Researcher: What is the starting design, and how does it sit on its target?

Modeller: It is a nanobody against a bacterial antitoxin Xre/MbcA/ParS-like toxin-binding domain-containing protein. All structures and outcomes here are computational predictions, not measurements.

Target: MPKQSLGTSKKMPLENFYEGDQAFIEYSENFIEFWETFKDKVQLLELLGHDLVIARPIAYHLGENYADWLNSSVPALDNATPLDCLKTADGIKRLKTCLRRLPC

Starting nanobody: QVQLQESGGGLVQPGGSLRLSCAASGSIFNIKASGWYRQTPGNQRELVATILGGGKIVYADSLKGRFTISRENAENTVYLQMNSLKPEDTAIYYCKYRIRRKNTKTVAYWGQGTQVTVSS

The predicted pose of the binder on its target:
Amino acid sequence: MPKQSLGTSKKMPLENFYEGDQAFIEYSENFIEFWETFKDKVQLLELLGHDLVIARPIAYHLGENYADWLNSSVPALDNATPLDCLKTADGIKRLKTCLRRLPC
Amino acid sequence: QVQLQESGGGLVQPGGSLRLSCAASGSIFNIKASGWYRQTPGNQRELVATILGGGKIVYADSLKGRFTISRENAENTVYLQMNSLKPEDTAIYYCKYRIRRKNTKTVAYWGQGTQVTVSS
């Protein structure tokens, strides 16, 4: 049975809820001091195309599990991997929105 | 604009304790982090402990358990309780406040440093 929309389950794509680059930069700044203690800075930055702004919350939330998570099917990403999300502009917005929704 | 007053350093025997304090004055809004770094000659300044704006605490891994950071919000003062001090804790200790200014990146303010010396 296909599910029907209008008060039912089909969700807007997560990237539609992206709050903008400035908001994400401000969010990322919350993790500066944690980042200073993170051991795998070089390895994580290489995986993320040297994007420090997205690297900080990934390091904070995932810790030593970052590599596994980046390669895992993530339900909040419609079961895409975070690395696959990095391949497109909408995927990047989707991943950033996912991170922003993680509990601090 | 923002001034930091550090106190509490000095000479102490191994196994002893010290409590550092750092009071911030001036235009203090939107504190994103307040904490302590230390530096030995010939080395880079390293994080000791900090309290993030939401209250979460980050310690350098090697120092967890011996040092405790706390903050007195009404007076914008951050404290570092240092117990079971070892000679390798000898360093200049600097407080740092990182404060968000409207529509800009955060700005870091540093204290002038206070010497902690642990020797027998």
């Amino acid at each position: 049975m296909p599910k029907q929309s209008l008060g039912t389950s089909k969700k807007m794509p997560l990237e539609n809820f992206y709050e903008g680059d400035q908001a994400f930069i401000e969010y990322s700044e919350n993790f500066i001091e944690f980042w200073e203690t993170f051991k795998d800075k070089v390895q994580l930055l290489e995986l993320l195309g040297h994007d420090l702004v997205i690297a900080r919350p990934i390091a904070y939330h995932l810790g030593e599990n970052y590599a596994d998570w980046l390669n895992s099917s993530v339900p909040a990403l419609d079961n895409a991997t975070p690395l696959d999300c990095l391949k497109t502009a909408d995927g990047i917005k989707r991943l950033k929105t996912c991170l922003r929704r993680l509990p601090c | 604009q923002v001034q930091l007053q550090e106190s509490g350093g000095g000479l102490v025997q191994p196994g002893g304790s010290l409590r550092l304090s750092c009071a911030a004055s001036g235009s203090i809004f939107n504190i994103k982090a307040s904490g302590w770094y230390r530096q030995t000659p010939g080395n880079q300044r390293e994080l000791v402990a900090t309290i993030l704006g939401g209250g979460k605490i980050v310690y350098a891994d090697s120092l967890k358990g011996r040092f405790t950071i706390s903050r007195e919000n009404a007076e914008n003062t951050v404290y570092l309780q240092m117990n079971s001090l070892k000679p390798e804790d000898t360093a200049i200790y600097y407080c740092k406040y990182r404060i968000r200014r409207k529509n800009t990146k955060t700005v870091a303010y540093w204290g002038q440093g206070t010497q902690v010396t642990v020797s027998s």

Numbering runs sequentially along each chain, with no antibody scheme. The binder lies against an acidic, helical patch. Its CDR3 residues K96 and R98 form salt bridges with target E33, and R100 with target E26 and E29. CDR2 touches target E33, F34 and Y60, while framework Y37 hydrogen-bonds to target E36.

Researcher: Binder L52 rests against target E33, and R98 contacts target E29, I32 and E33. Do L52I and R98N together improve, impair or maintain binding?

Modeller: They likely impair it severely. No reliable pose emerges. Asparagine lacks arginine's reach and charge, a plausible cause, though this trial cannot separate the substitutions.

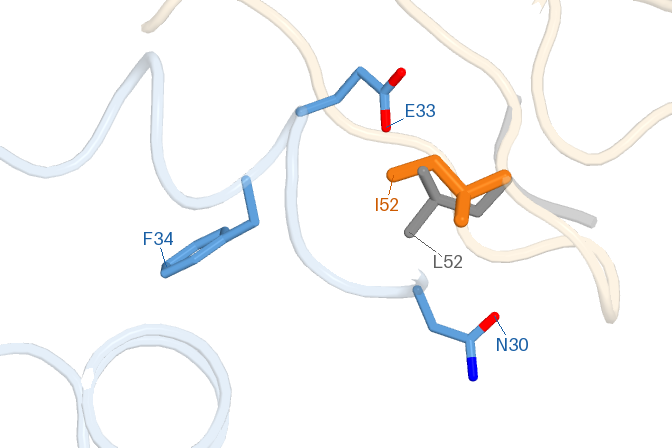
L52I overlaid on the earlier pose near target N30, E33 and F34, with the old side chain gray, the new orange and target residues blue. Each close-up shows one of several predicted models, with close polar atoms joined by dashes; the text goes by what most predictions agree on, which may be fewer bonds.

Researcher: Binder T50 touches target E33, V58 touches F34, and T106 grazes E29. Does T50S with V58P and T106I weaken or strengthen the association?

Modeller: It is predicted to weaken it greatly, leaving no trustworthy pose. Proline may distort the CDR2 strand, but any of the three could contribute.

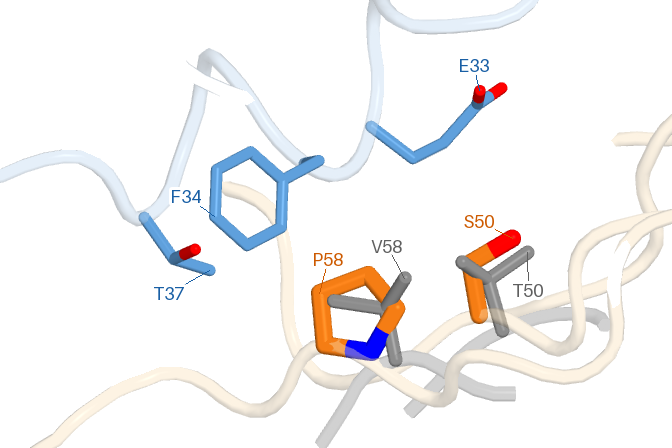
V58P and T50S beside target E33, F34 and T37.

Researcher: Binder K96 pairs with target E33. Would K96G make binding stronger?

Modeller: No, predicted binding falls sharply, and the binder finds no convincing placement. Glycine removes both the charge and the side chain that presumably help anchor it.

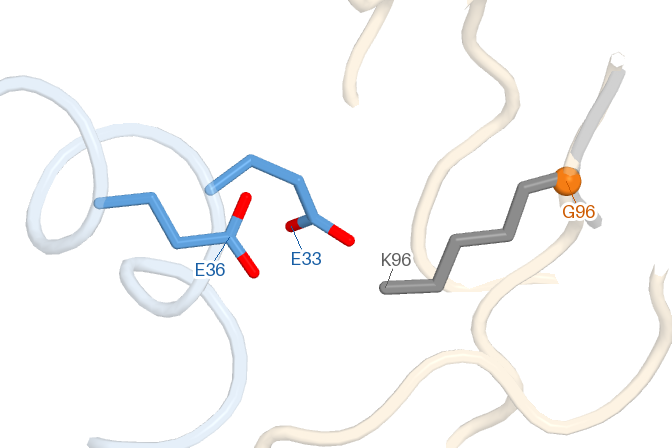
K96G overlaid on the earlier pose near target E33 and E36.

Researcher: Binder L52 touches target E33, G53 has no steady partner, and Y59 brushes target T37. How do L52I, G53I and Y59F affect binding?

Modeller: They likely improve it, giving a new running best. I52 and F59 keep the old contacts, and I53 now packs against target N30. That added surface may outweigh lost contacts, including K96's salt bridge, though no substitution is isolated.

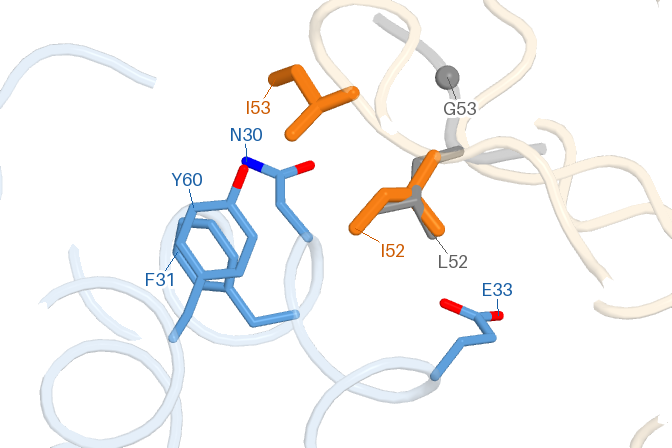
L52I and G53I beside target N30, F31, E33 and Y60.

Researcher: Binder K105, in CDR3, has no steady target contact. Does K105S weaken or strengthen the association?

Modeller: It strengthens the modelled association and is carried forward. Serine makes no steady contact either, but binder A33, K96 and R100 regain theirs, suggesting an indirect effect on how the loop settles.

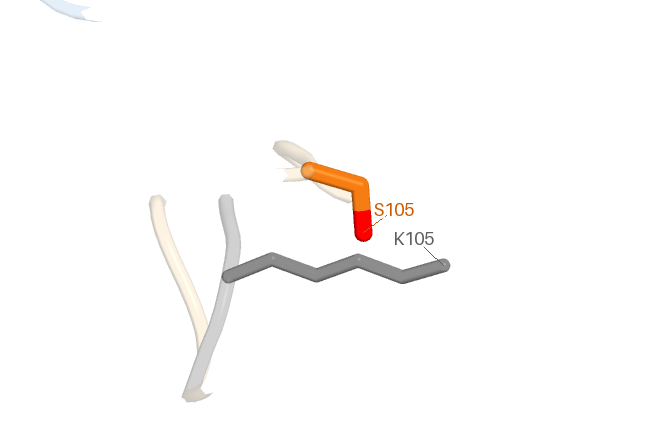
K105S with the old binder overlaid on the new pose, and no target residue close enough to draw.

Researcher: Binder K32, in CDR1, hydrogen-bonds to target N30, and R100 pairs with target E26 and E29. Would K32D with R100A bind more strongly?

Modeller: No, it is expected to bind far more weakly, with no dependable pose. Removing two positive charges and adding a negative one probably suits this acidic surface poorly.

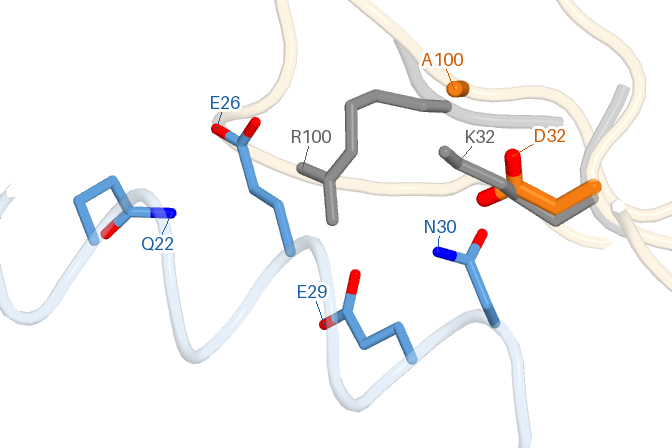
R100A and K32D overlaid on the earlier pose near target Q22, E26, E29 and N30.

Researcher: Binder I53 now packs against target N30, F31 and C104, while N103 has no steady partner. What do I53T and N103L do to binding?

Modeller: They likely impair it badly. L103 reaches target Q22, but T53 only grazes N30. Threonine may be too small and polar to replace isoleucine.

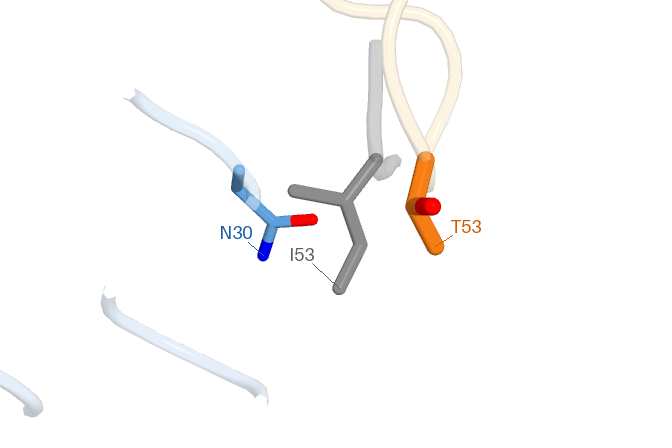
I53T beside target N30, with the old binder overlaid on the new pose.

Researcher: Binder I52 touches target E33 and Y60, K56 skims Y60 and C104, and N103 is free. Does I52P with K56R and N103Q weaken or strengthen the association?

Modeller: It weakens it greatly in the prediction. R56 hydrogen-bonds to target Y60 and Q103 reaches Q22, but P52 shifts to N30, which binder I53 loses. Proline may be reshaping CDR2.

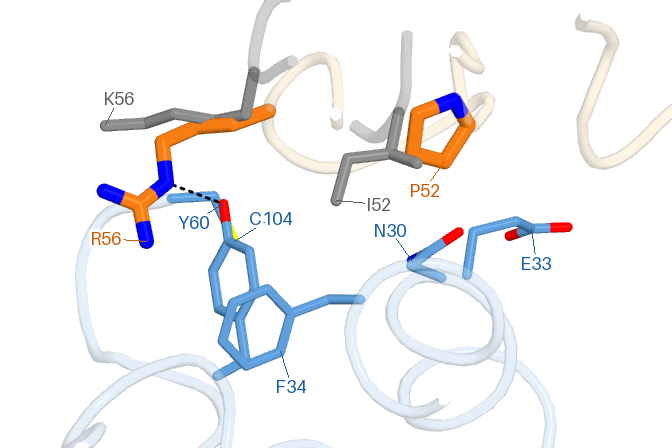
K56R and I52P beside target N30, E33, F34, Y60 and C104.

Researcher: Binder T106 lightly touches target E29. Would T106K make binding stronger?

Modeller: No, it is predicted to weaken instead. Lysine merely brushes target E29 and I32, and binder K96 loses its bridge to E33, which may explain the cost.

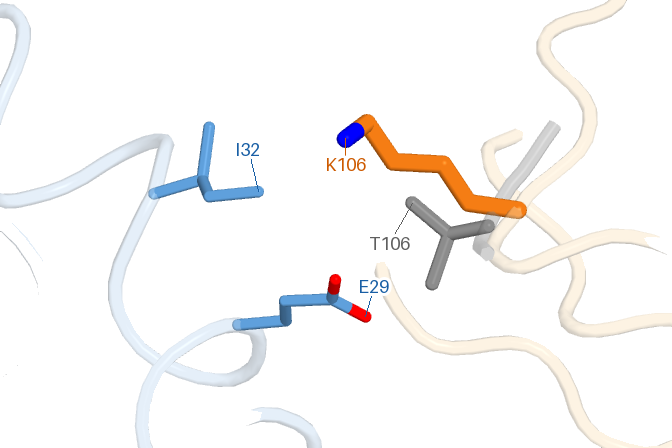
T106K beside target E29 and I32.

Researcher: Does T106R, replacing that same light contact, improve, impair or maintain binding?

Modeller: It likely impairs it. Arginine lies against target I32 but approaches the target's own R56, a like charge. K96's bridge disappears again, so long, positive side chains seem to unsettle this spot.

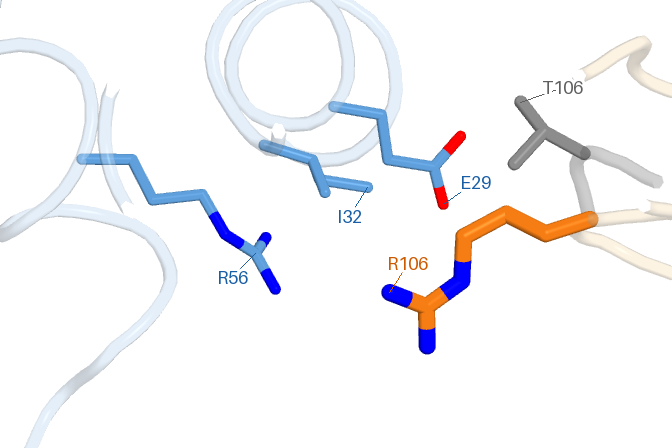
T106R beside target E29, I32 and R56.

Researcher: Binder I53 meets target N30, F31 and C104. Does I53Q weaken or strengthen the association?

Modeller: It weakens the computed association greatly. Glutamine scarcely reaches N30, and binder I52 and V58 lose contacts too. Isoleucine's nonpolar packing appears to steady CDR2.

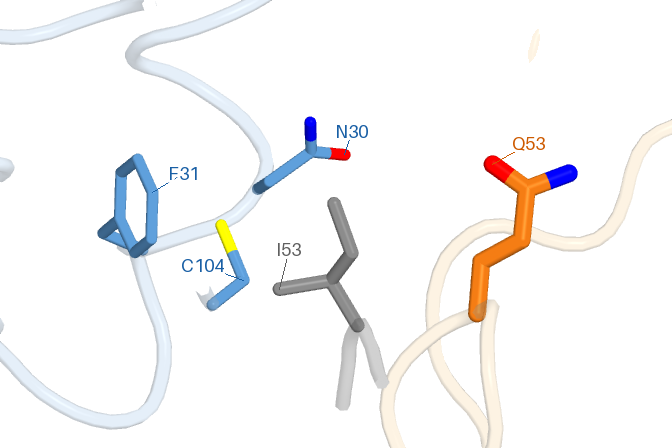
I53Q beside target N30, F31 and C104.

Researcher: Binder I52 contacts target E33 and Y60, and F59 grazes T37. Would I52Q with F59N bind more strongly?

Modeller: No, predicted binding is much weaker. N59 still grazes T37, and Q52 hydrogen-bonds to target E33 and the N30 backbone. Those bonds apparently cannot repay contacts lost by binder I53, V58 and K96.

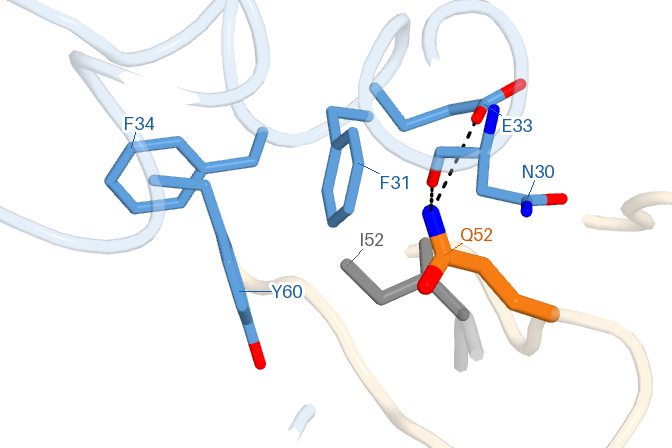
I52Q beside target N30, F31, E33, F34 and Y60.

Researcher: Binder T50 touches target E33, and R100 bridges to E26 and E29. How do T50I and R100A affect binding?

Modeller: They likely improve it, and both enter the running best. I50 stays against E33. A100 loses the bridges, but binder S105 and T106 now hydrogen-bond to target E29, perhaps compensating. R100 is thus dispensable here, casting suspicion on K32D in the earlier pair.

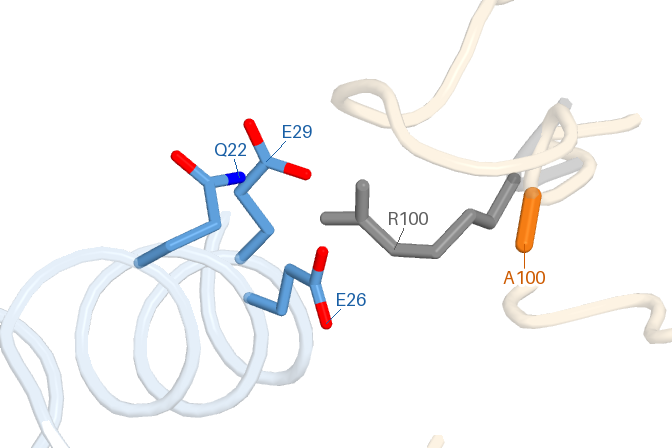
R100A near target Q22, E26 and E29.

Researcher: Binder K96 still pairs with target E33. Does K96N weaken or strengthen the association?

Modeller: It is predicted to weaken it drastically, with no credible pose. As with glycine, the inference is that this position needs length and positive charge.

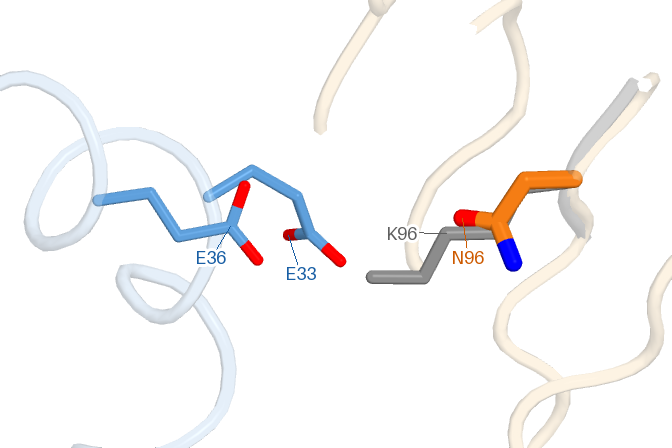
K96N overlaid on the earlier pose near target E33 and E36.

Researcher: Binder K56 rests on target Y60, while S105 and T106 hydrogen-bond to E29. Would K56R, S105L and T106S make binding stronger?

Modeller: No, modelled binding stays about the same, so the running best stands. R56 adds target F34, L105 trades its hydrogen bond for packing, and S106 keeps threonine's bonds. Gains and losses may cancel.

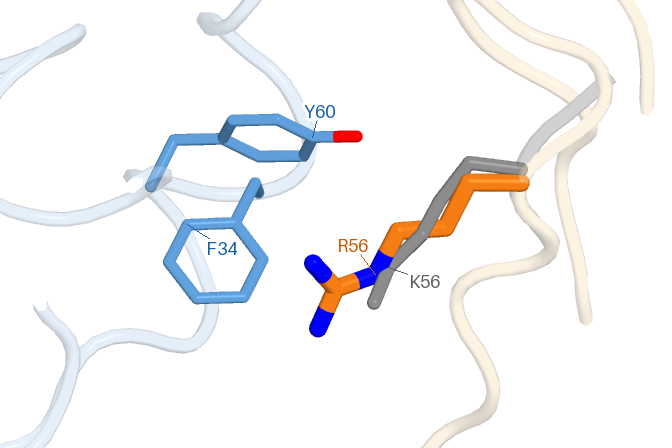
K56R beside target F34 and Y60.

Researcher: Binder I52 sits against target E33. Does I52F improve, impair or maintain binding?

Modeller: It likely impairs it heavily. The ring adds target F34 and Y60, but binder I53 loses N30, F31 and C104. The extra bulk seems to displace its neighbour.

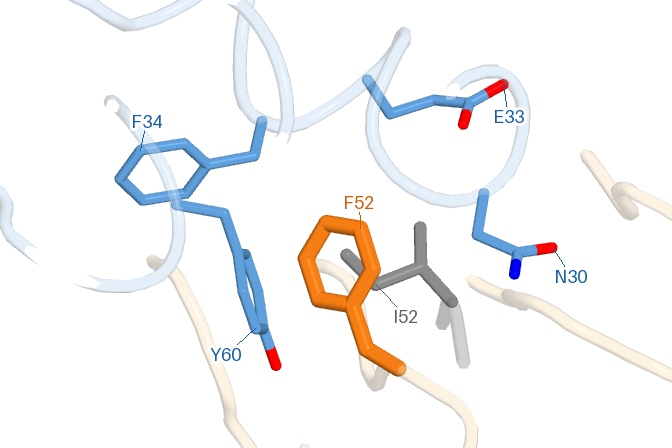
I52F beside target N30, E33, F34 and Y60.

Researcher: Binder A33, in CDR1, skims target E33, and I53 meets N30, F31 and C104. Does A33V with I53L weaken or strengthen the association?

Modeller: It weakens it greatly in the model. V33 packs against target N30 and E33, but L53 misses F31, and binder R98 loses its hydrogen bond to E29's backbone. Either valine's bulk or leucine's different branching could be responsible.

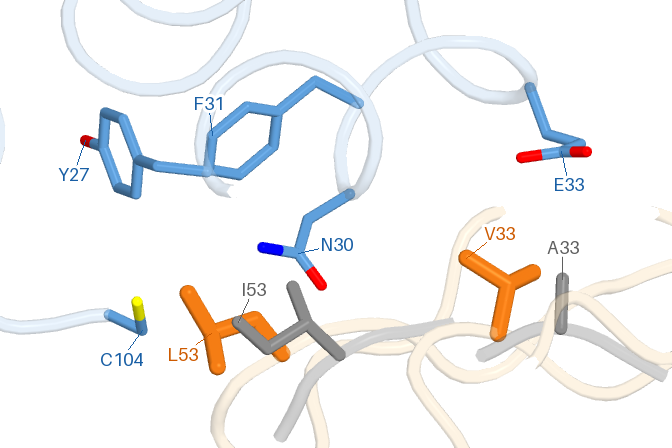
I53L and A33V beside target Y27, N30, F31, E33 and C104.

Researcher: Binder I52 touches target E33, R98 contacts E29, I32 and E33, and S105 bonds to E29. Would I52Y, R98K and S105R strengthen binding?

Modeller: No, it is expected to weaken sharply. Y52 makes new hydrogen bonds, K98 keeps the E33 bridge, and R105 pairs with target E26. Yet the pose shifts, and binder I53 loses N30 and F31, suggesting that a ring at 52 again crowds it.

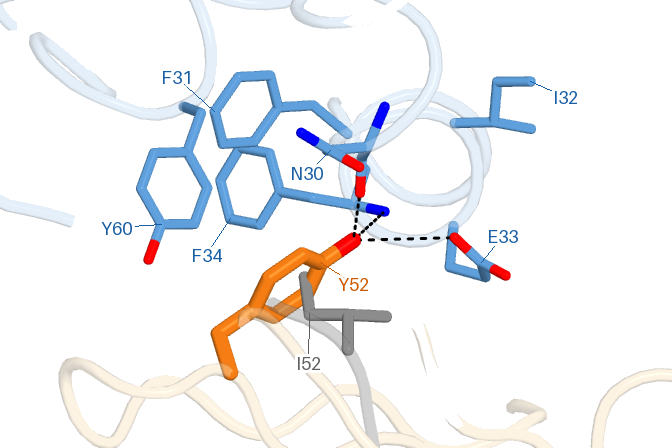
I52Y beside target N30, F31, I32, E33, F34 and Y60.

Researcher: Binder I53 meets target N30, F31 and C104, V58 touches F34 and T37, and S105 bonds to E29. What do I53R, V58I and S105K do to binding?

Modeller: They likely impair it severely. R53 only brushes N30, I58 swaps T37 for Y60, and K105 has no steady partner. The substitutions at 53 and 105 both undo features of earlier gains, so either may contribute.

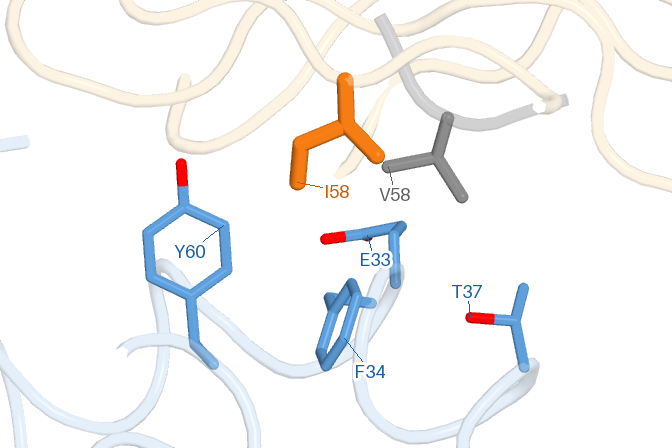
V58I beside target E33, F34, T37 and Y60.

Researcher: Which design is best overall?

Modeller: The one carrying T50I, L52I, G53I, Y59F, R100A and K105S. It has a confidently modelled interface and is predicted to bind far better than the start.

Final nanobody: QVQLQESGGGLVQPGGSLRLSCAASGSIFNIKASGWYRQTPGNQRELVAIIIIGGKIVFADSLKGRFTISRENAENTVYLQMNSLKPEDTAIYYCKYRIARKNTSTVAYWGQGTQVTVSS

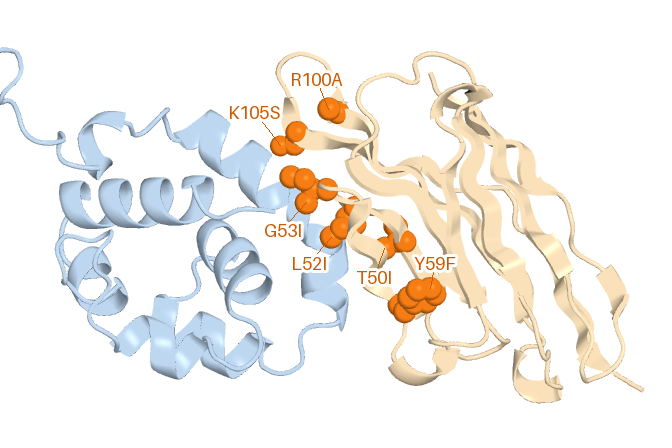
The whole final complex, with the target pale blue, the binder pale orange and side chains that differ from the start as orange spheres.

Researcher: What does this target want from a binder?

Modeller: The predictions favor long, positive side chains at binder 96 and 98 facing target E33, with compact nonpolar residues at 50 and 52. They favor isoleucine at 53 against target N30, F31 and C104, and small hydroxyl residues at 105 and 106 for target E29, though 105 appears to tolerate leucine. Binder Y37, K56, V58 and D61 complete the interface at target E36, Y60, F34 and K39 respectively.

They argue against shortening K96, placing rings at 52, replacing I53, or putting positive charge at 106. Proline in CDR2 and aspartate at 32 also look risky, though they appear only in combinations. Extra contacts tend not to help when they cost the packing of binder I53.